# A minibinder against a bacterial thioredoxin domain-containing protein

Target, a bacterial thioredoxin domain-containing protein: MKKSIIILFALFFSMSIFSQEENYQYKVKVGDIAPDFEMSLPSGQKVKLSSLRGKVVMLQFTASWCGVCRKEMPHIEKEIWQKHKDNPNFALYGIDREEPAETVLKFAKATGVTYPIGLDPKADIFGTYAEKEAGITRNIIIDKNGKIVMLTRLFKMEEFNEMVALIDSLVEKK

Starting binder: GPPPEDEEDEDEEEELRDRLRRIRRRIYQIIVEIEYLMEDPDSTEADIEFAIEFLIELMEEMRRVEARLRRAAGQ

Predicted structure:
Amino acid sequence: MKKSIIILFALFFSMSIFSQEENYQYKVKVGDIAPDFEMSLPSGQKVKLSSLRGKVVMLQFTASWCGVCRKEMPHIEKEIWQKHKDNPNFALYGIDREEPAETVLKFAKATGVTYPIGLDPKADIFGTYAEKEAGITRNIIIDKNGKIVMLTRLFKMEEFNEMVALIDSLVEKK
Amino acid sequence: GPPPEDEEDEDEEEELRDRLRRIRRRIYQIIVEIEYLMEDPDSTEADIEFAIEFLIELMEEMRRVEARLRRAAGQ
């Protein structure tokens, strides 16, 4: 058992270099018009990104098995969603990679988030924004004209606080 | 009428290989998350153990798919 744990950790270190490079493999960049898509919420309601023009939009790519997402999501709920959920100039959607609605609803409950999380059952939305081999934890901030203004990877409190400040600033602009 | 079944034999092996490729990608993604959690001072042992449980489950699924693929390939 102890030797098996050591072997697993050694494999873990060897793979981290490849994973780090893949984690920054976005297909989009700041300044791009965010590629359009349509997704279903667990309720069956459909959301089309282009229908949100005029709003600041945050997209959170996530999955129930994503430990870093689980650490970040209570902060998203408290610092972003609860602040802006009733603001007509703001929208936030999680995008759950390759999981059924039942799993997504349990995930939202376990993390305590109340913002909507939509379904990406084939990872087609994810694959439009990043390489399908890339790591999951990512946020995309889109301004009122549909332009990407920030891309994040993983969860670091300093970068998260910068994202919060950017959203606050964008929502307050006319 | 429905199409002949010869396409399904080739499709089964291809589907198993595609499924194995998807499992390997998810394993890579979970390993990245575990590495981050292990380096983050705010992570708990429970956070890490939760991620490891998903990894173990995927490794078991990978083993099952590999066994099925070996039978299909005559190994």

Binding was never measured, and all structures and effects described here came from computational prediction.

## The two binder helices and their connecting loop

The first step made I31→L and D47→K in the starting binder, the initial parent. I31, in helix 1, had no stable target contact, while D47, in helix 2, grazed target K71. Versus the parent, the variant was probably the weaker binder. It could not be placed reliably on the target. A lysine near target K71 may have introduced repulsion, although the two mutations were not separated.

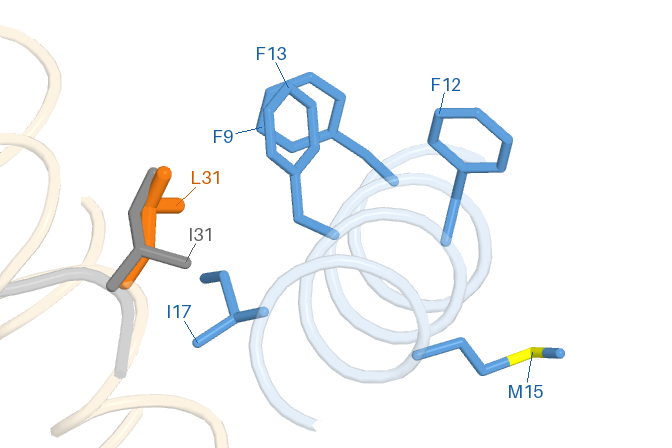
I31→L near target F12, F13 and M15, with the old side chain in gray, the new one in orange and target residues in blue. The close-ups each come from a single predicted structure, whose polar contacts are dashed; the text follows the consensus of the predictions, so the two can differ.

The next step combined L37→K and D42→P. L37, in helix 1, lay against target G67 and V68, and D42, in the loop, brushed target K71. The pair seemed unfavorable to predicted binding, and no dependable complex emerged. Lysine may have put a charge on a nonpolar patch, or proline may have strained the loop.

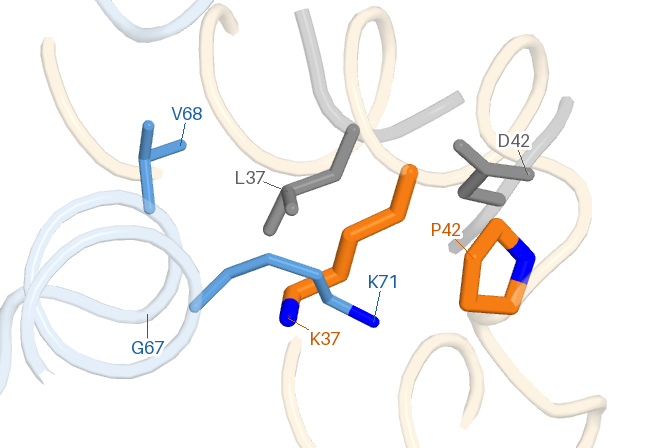
L37→K and D42→P with target G67, V68 and K71.

Y28→H and I31→A altered helix 1, where Y28 had only marginal contact with target S19 and I31 had no steady partner. The variant probably bound the target about equally, and the parent was retained. H28 met target F18, A31 remained free, and the salt bridge from binder R26 to target E98 disappeared. Neither original side chain appeared essential.

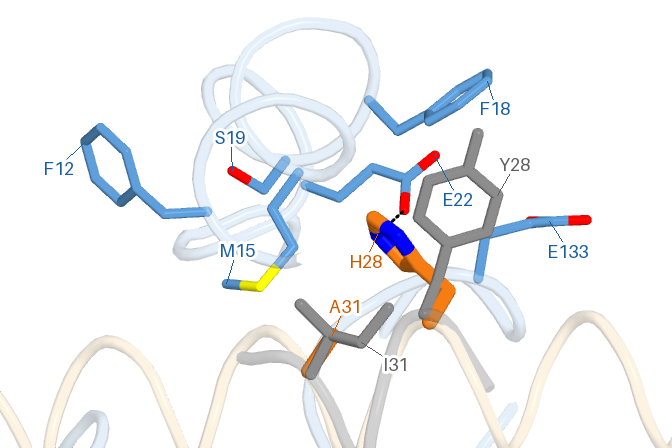
Y28→H and I31→A with target M15, F18, S19 and E133.

## Helix 1 along target W65 to V68

Q29→H was paired with L37→M. Binder Q29 rested on target W65 and hydrogen-bonded to the backbone of target A134, while L37 covered target G67 and V68. The predicted outcome for target engagement was a loss. The binding mode became uncertain, perhaps because a rigid imidazole could not reproduce the glutamine's bond or because methionine fitted less well than leucine.

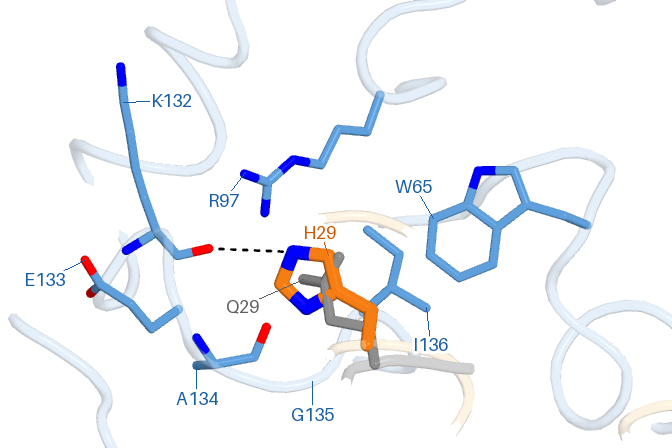
Q29→H with target W65, A134 and G135.

Q29→Y, E33→L and D47→R followed. Besides the contacts of Q29 and D47 described above, these replaced those of E33, which lay against target C66 and V68 and hydrogen-bonded to target T137 and the V68 backbone. This variant was probably a weaker binder than the parent, and its position was unresolved. Leucine cannot make those side-chain bonds, tyrosine is bulky, and arginine might repel target K71, so any of the three could have contributed.

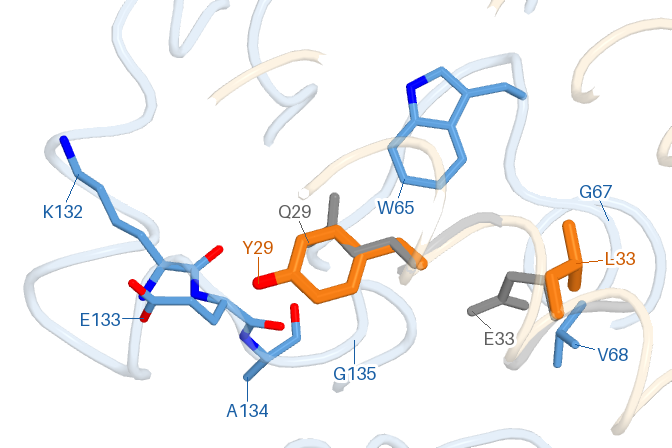
E33→L and Q29→Y, laid onto the parent's pose, with target W65, G67, V68 and A134.

E33→V changed the same hydrogen-bonding residue, together with I34→V at a neighbor lacking stable target contact. The combination appeared unfavorable to modelled binding and gave no trustworthy placement. Both nonpolar replacements of E33 had now accompanied losses, suggesting that this position needed a polar tip.

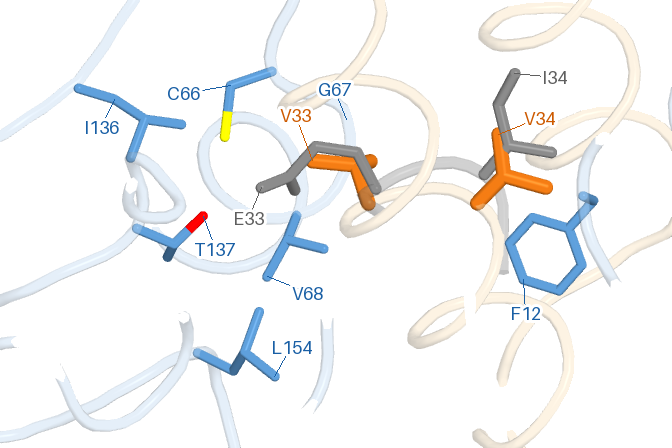
E33→V and I34→V with target C66, V68 and T137.

## The binder's face around target W65 and E133

R26→A, I31→V and F54→W came next. Binder R26 and F54, one from each helix, both touched target W65, and R26 also paired with target E98, whereas I31 had no partner. The variant bound about equally, probably, and was not kept. A26 and W54 still met target W65, W54 reached target R70, and V31 skimmed target S14. The pose shifted, and binder E33 traded its bond to the target V68 backbone for one to target I136 and a salt bridge with target R153. These gains may have offset the losses.

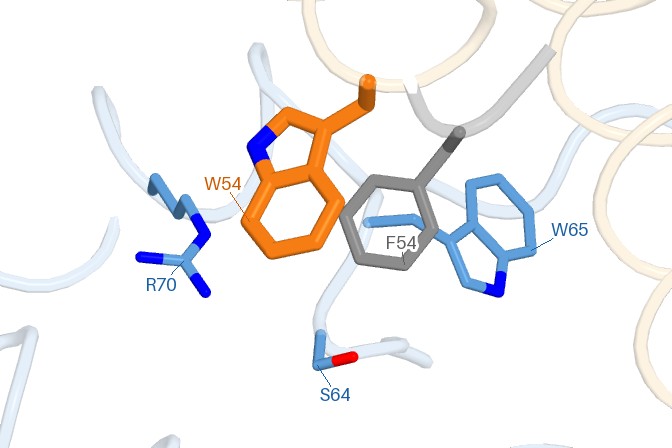
F54→W with target S64, W65 and R70.

R26→F, S43→Q and L55→W replaced the same arginine, a loop serine that grazed target K71, and a helix 2 leucine without steady target contact. The expected effect on engagement was a loss, and the complex was poorly defined. Since a variant with A26 had been tolerated, added bulk seemed a likelier cause than the missing salt bridge.

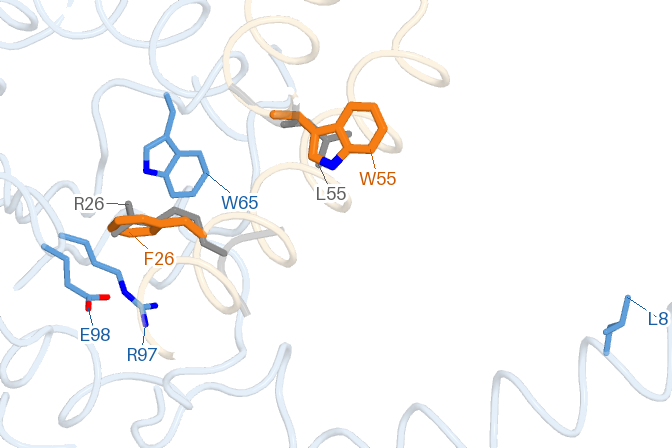
R26→F and L55→W with target L8, W65 and E98.

Y28→R and E33→Q changed the tyrosine beside target S19 and the glutamate bonded to target V68 and T137. Versus the parent, the variant was probably the stronger binder, and it became the new parent. Q33 kept the glutamate's contacts and added a hydrogen bond to the target G67 backbone. R28 met target F18 and, like binder R25, formed a salt bridge with target E133, while binder R26 lost its bridge to target E98. Binder M38 and I52 also reached target L11 and I7. An amide can both donate and accept hydrogen bonds and is easier to bury than a carboxylate, which may have helped, but neither mutation was tested alone.

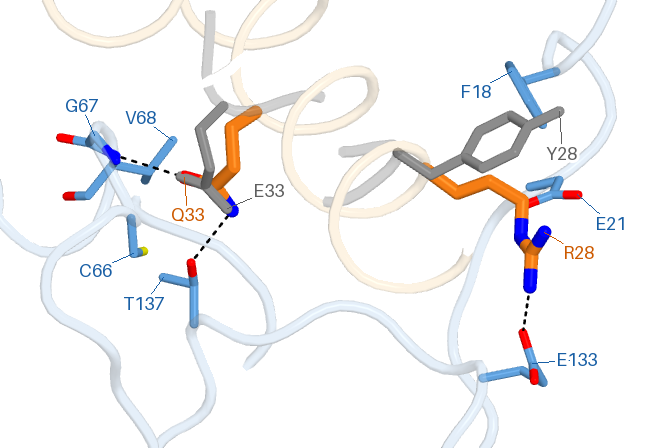
E33→Q and Y28→R with target F18, G67, V68, E133 and T137.

R28→M and I30→W replaced the arginine paired with target E133 and a helix 1 isoleucine lying against target W65. The pair seemed strongly unfavorable to predicted binding, leaving no credible pose. Position 28 had accommodated tyrosine, histidine and arginine, so crowding of target W65 by the new tryptophan was the more plausible explanation.

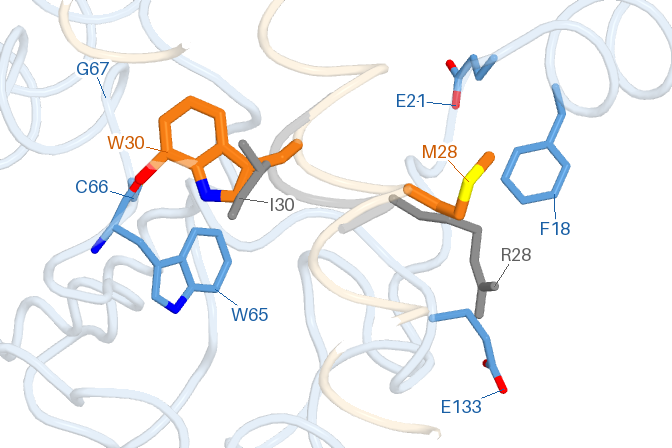
R28→M and I30→W with target F18, W65 and E133.

## The target's N-terminal segment and central site

E35→D and I52→L altered a helix 1 residue that brushed target M15 and a helix 2 residue in contact with target I7. The variant probably bound about as well as the parent, which was retained. Neither new side chain held a contact, and other binder residues lost target L11, S14 and F18. This N-terminal segment apparently contributed little.

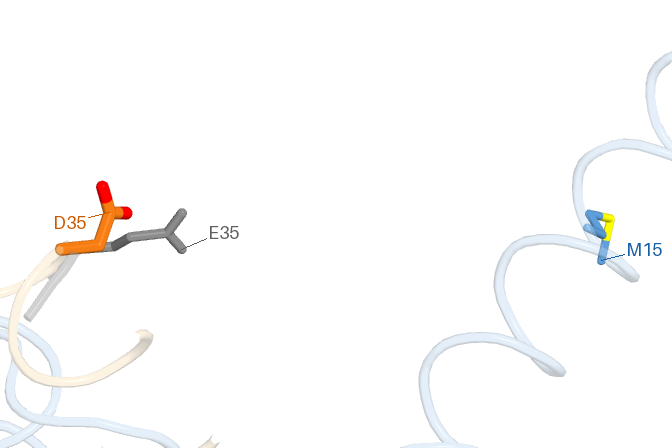
E35→D with target M15.

Q29→D, Y36→F and F54→E were introduced together. Binder Q29 and F54 touched target W65, with Q29 also bonded to the target A134 backbone. Y36, in helix 1, lay against target V68 and L154 and bonded to the target F155 backbone. The predicted outcome for engagement was a large improvement, and the variant became the parent.

In a shifted pose, D29 contacted target W65 and G135, hydrogen-bonded to the target I136 backbone and formed a salt bridge with target R153. F36 gave up the hydroxyl's bond but spread over target V68, L154, F155 and K156, while E54 stayed against target W65. Binder D42 and D47 engaged target K71, binder F50 reached target G67, and binder R25 lost its bridge to target E133. A short acid beside an arginine and a ring on a largely nonpolar patch were both plausible gains, but their shares could not be assigned.

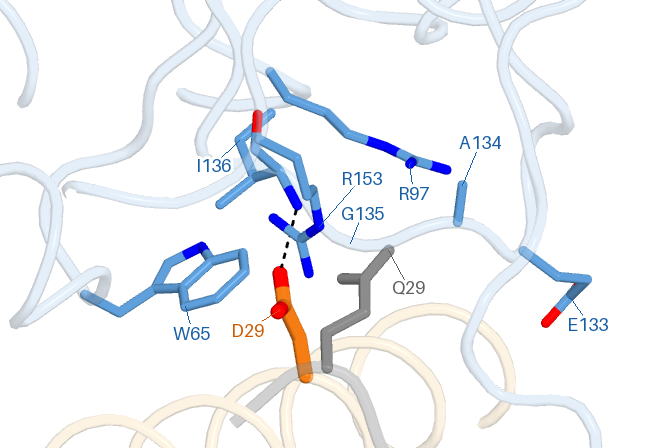
Q29→D with target W65, G135, I136 and R153.

I34→L and E35→L changed two helix 1 residues that had no persistent target contact. The variant was probably an equally good binder and was not adopted. Neither leucine found a partner, suggesting that extra hydrophobicity here offered nothing.

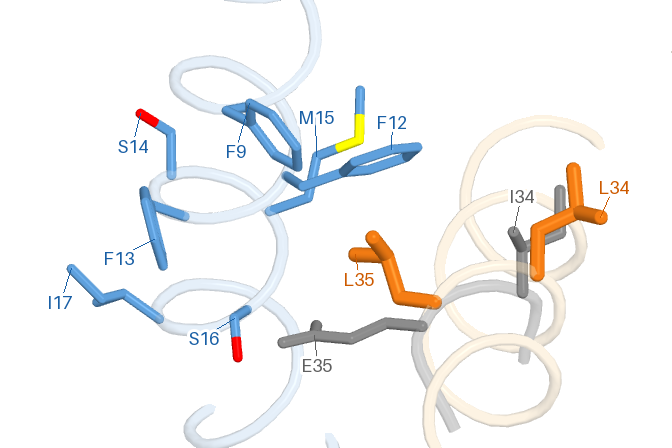
E35→L and I34→L with target F12, F13 and M15.

## The rim at target K71 and R97

D47→E and I48→M altered the helix 2 aspartate now salt-bridged to target K71 and its noncontacting neighbor. The pair seemed inconsequential for predicted binding, and the parent stayed. E47 preserved the bridge and lay along the lysine, binder D40 also paired with it, and M48 remained free. Given the earlier losses in variants carrying K47 or R47, charge appeared to matter more than length.

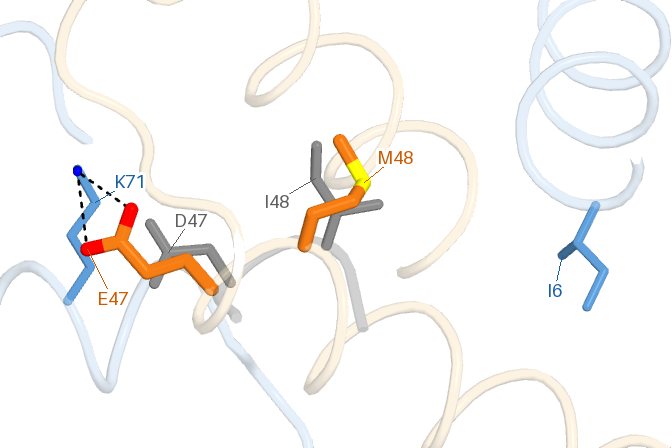
D47→E and I48→M with target I6 and K71.

D40→P and E54→L replaced a loop residue that grazed target K71 and the glutamate against target W65. The variant probably bound much worse. P40 made no stable contact, while L54 still touched target W65. Earlier designs had accommodated nonpolar residues at position 54, so proline may have distorted the loop, but the contacts alone did not explain so large a loss.

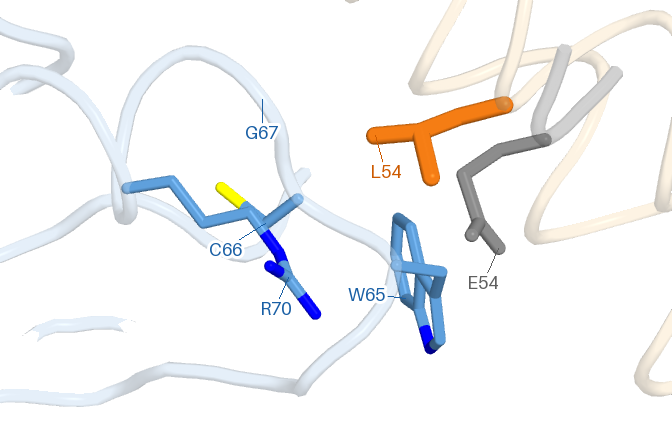
E54→L with target W65, G67 and R70.

R25→G and I31→L both fell in helix 1. R25 paired with target E98 and touched target E133 but sat near the like charge of target R97, while I31 had no steady contact. Predicted engagement was essentially unchanged, so the parent was kept. G25 lost the arginine's contacts, and L31 met target M15. Attraction and repulsion at R25 may have roughly cancelled. The tolerance of L31 also pointed toward D47→K as the cause of the first step's loss.

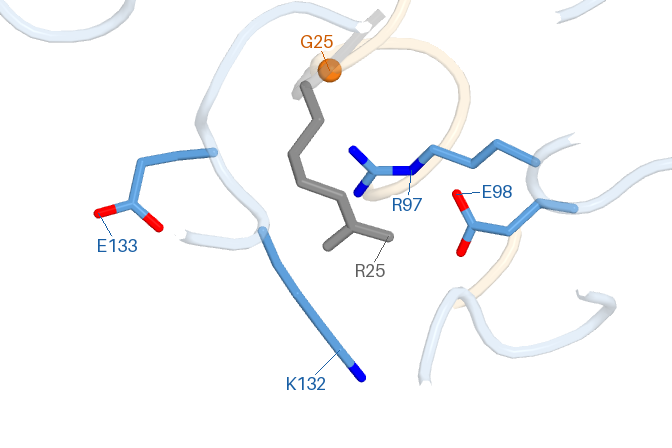
R25→G with target R97, E98 and E133.

## The surfaces at target L154 and W65

V32→F, F36→L and L55→F were combined. V32, in helix 1, skimmed target E22 and R153, F36 covered target V68 and L154 to K156, and L55 had no stable partner. Versus the parent, the variant was probably a far weaker binder. F32 reached target F18 and L154, L36 kept only target L154, and F55 stayed free. At target K71, bonds from binder D40 and S43 replaced those from D42 and D47. Losing the broad ring at position 36 was a likely cause, although F32 may also have wedged the helix away.

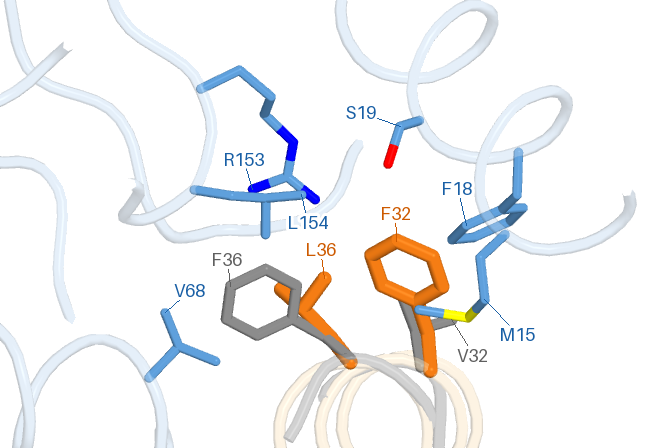
V32→F and F36→L, with the parent laid onto the new pose, beside target F18, V68, R153 and L154.

A51→S and L58→H changed two helix 2 residues without steady target contact. The pair seemed favorable to predicted binding and was carried forward. S51 lightly touched target G67, and H58 lay against target W65. Binder D40 gained a salt bridge with target K71, while binder D47 lost its bridge but stayed in contact. The imidazole may have helped enclose the tryptophan, though its effect was not isolated.

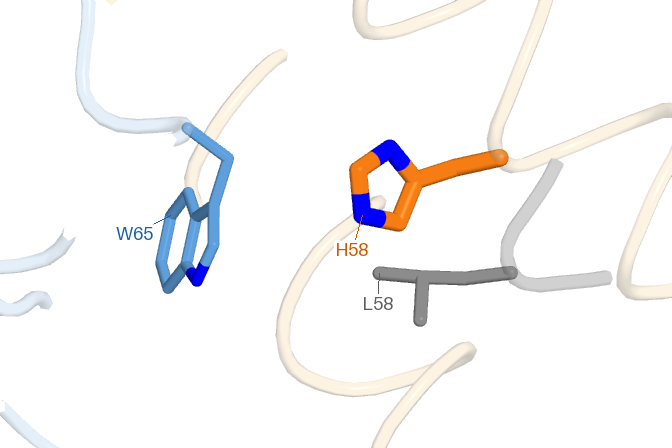
L58→H with target W65.

## The final interface

The best design carried Y28→R, Q29→D, E33→Q, Y36→F, A51→S, F54→E and L58→H. It had a confidently modelled interface and was predicted to bind far better than the starting binder.

Final binder: GPPPEDEEDEDEEEELRDRLRRIRRRIRDIIVQIEFLMEDPDSTEADIEFSIEELIEHMEEMRRVEARLRRAAGQ

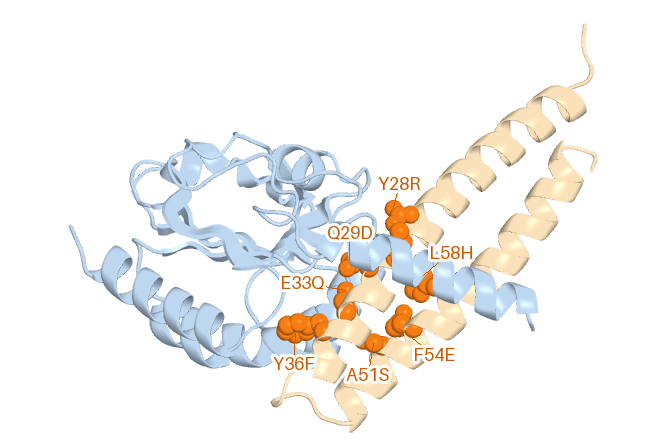
The final complex, with the target in pale blue, the binder in pale orange and side chains that differ from the start as orange spheres.

The predictions favored a binder that surrounded target W65, here using R26, D29, I30, E54 and H58. They favored a short acid at binder position 29 for target R153 and the I136 backbone, and a polar side chain at 33, preferably glutamine, for the target G67 and V68 backbone. An aromatic ring at binder position 36 covered target V68 and L154 to K156, with binder L37 against target V68 and binder F50 against target G67 and R70. Acidic residues in and just after the binder's loop suited target K71.

The predictions disfavored variants with a nonpolar residue at binder position 33, rings at 26, 29, 30 or 32, leucine at 36, a replacement for L37, positive charge at 47 or proline in the loop. Added contacts with the target's N-terminal segment brought no consistent predicted benefit. Because every step combined mutations, these preferences remain inferences about individual positions.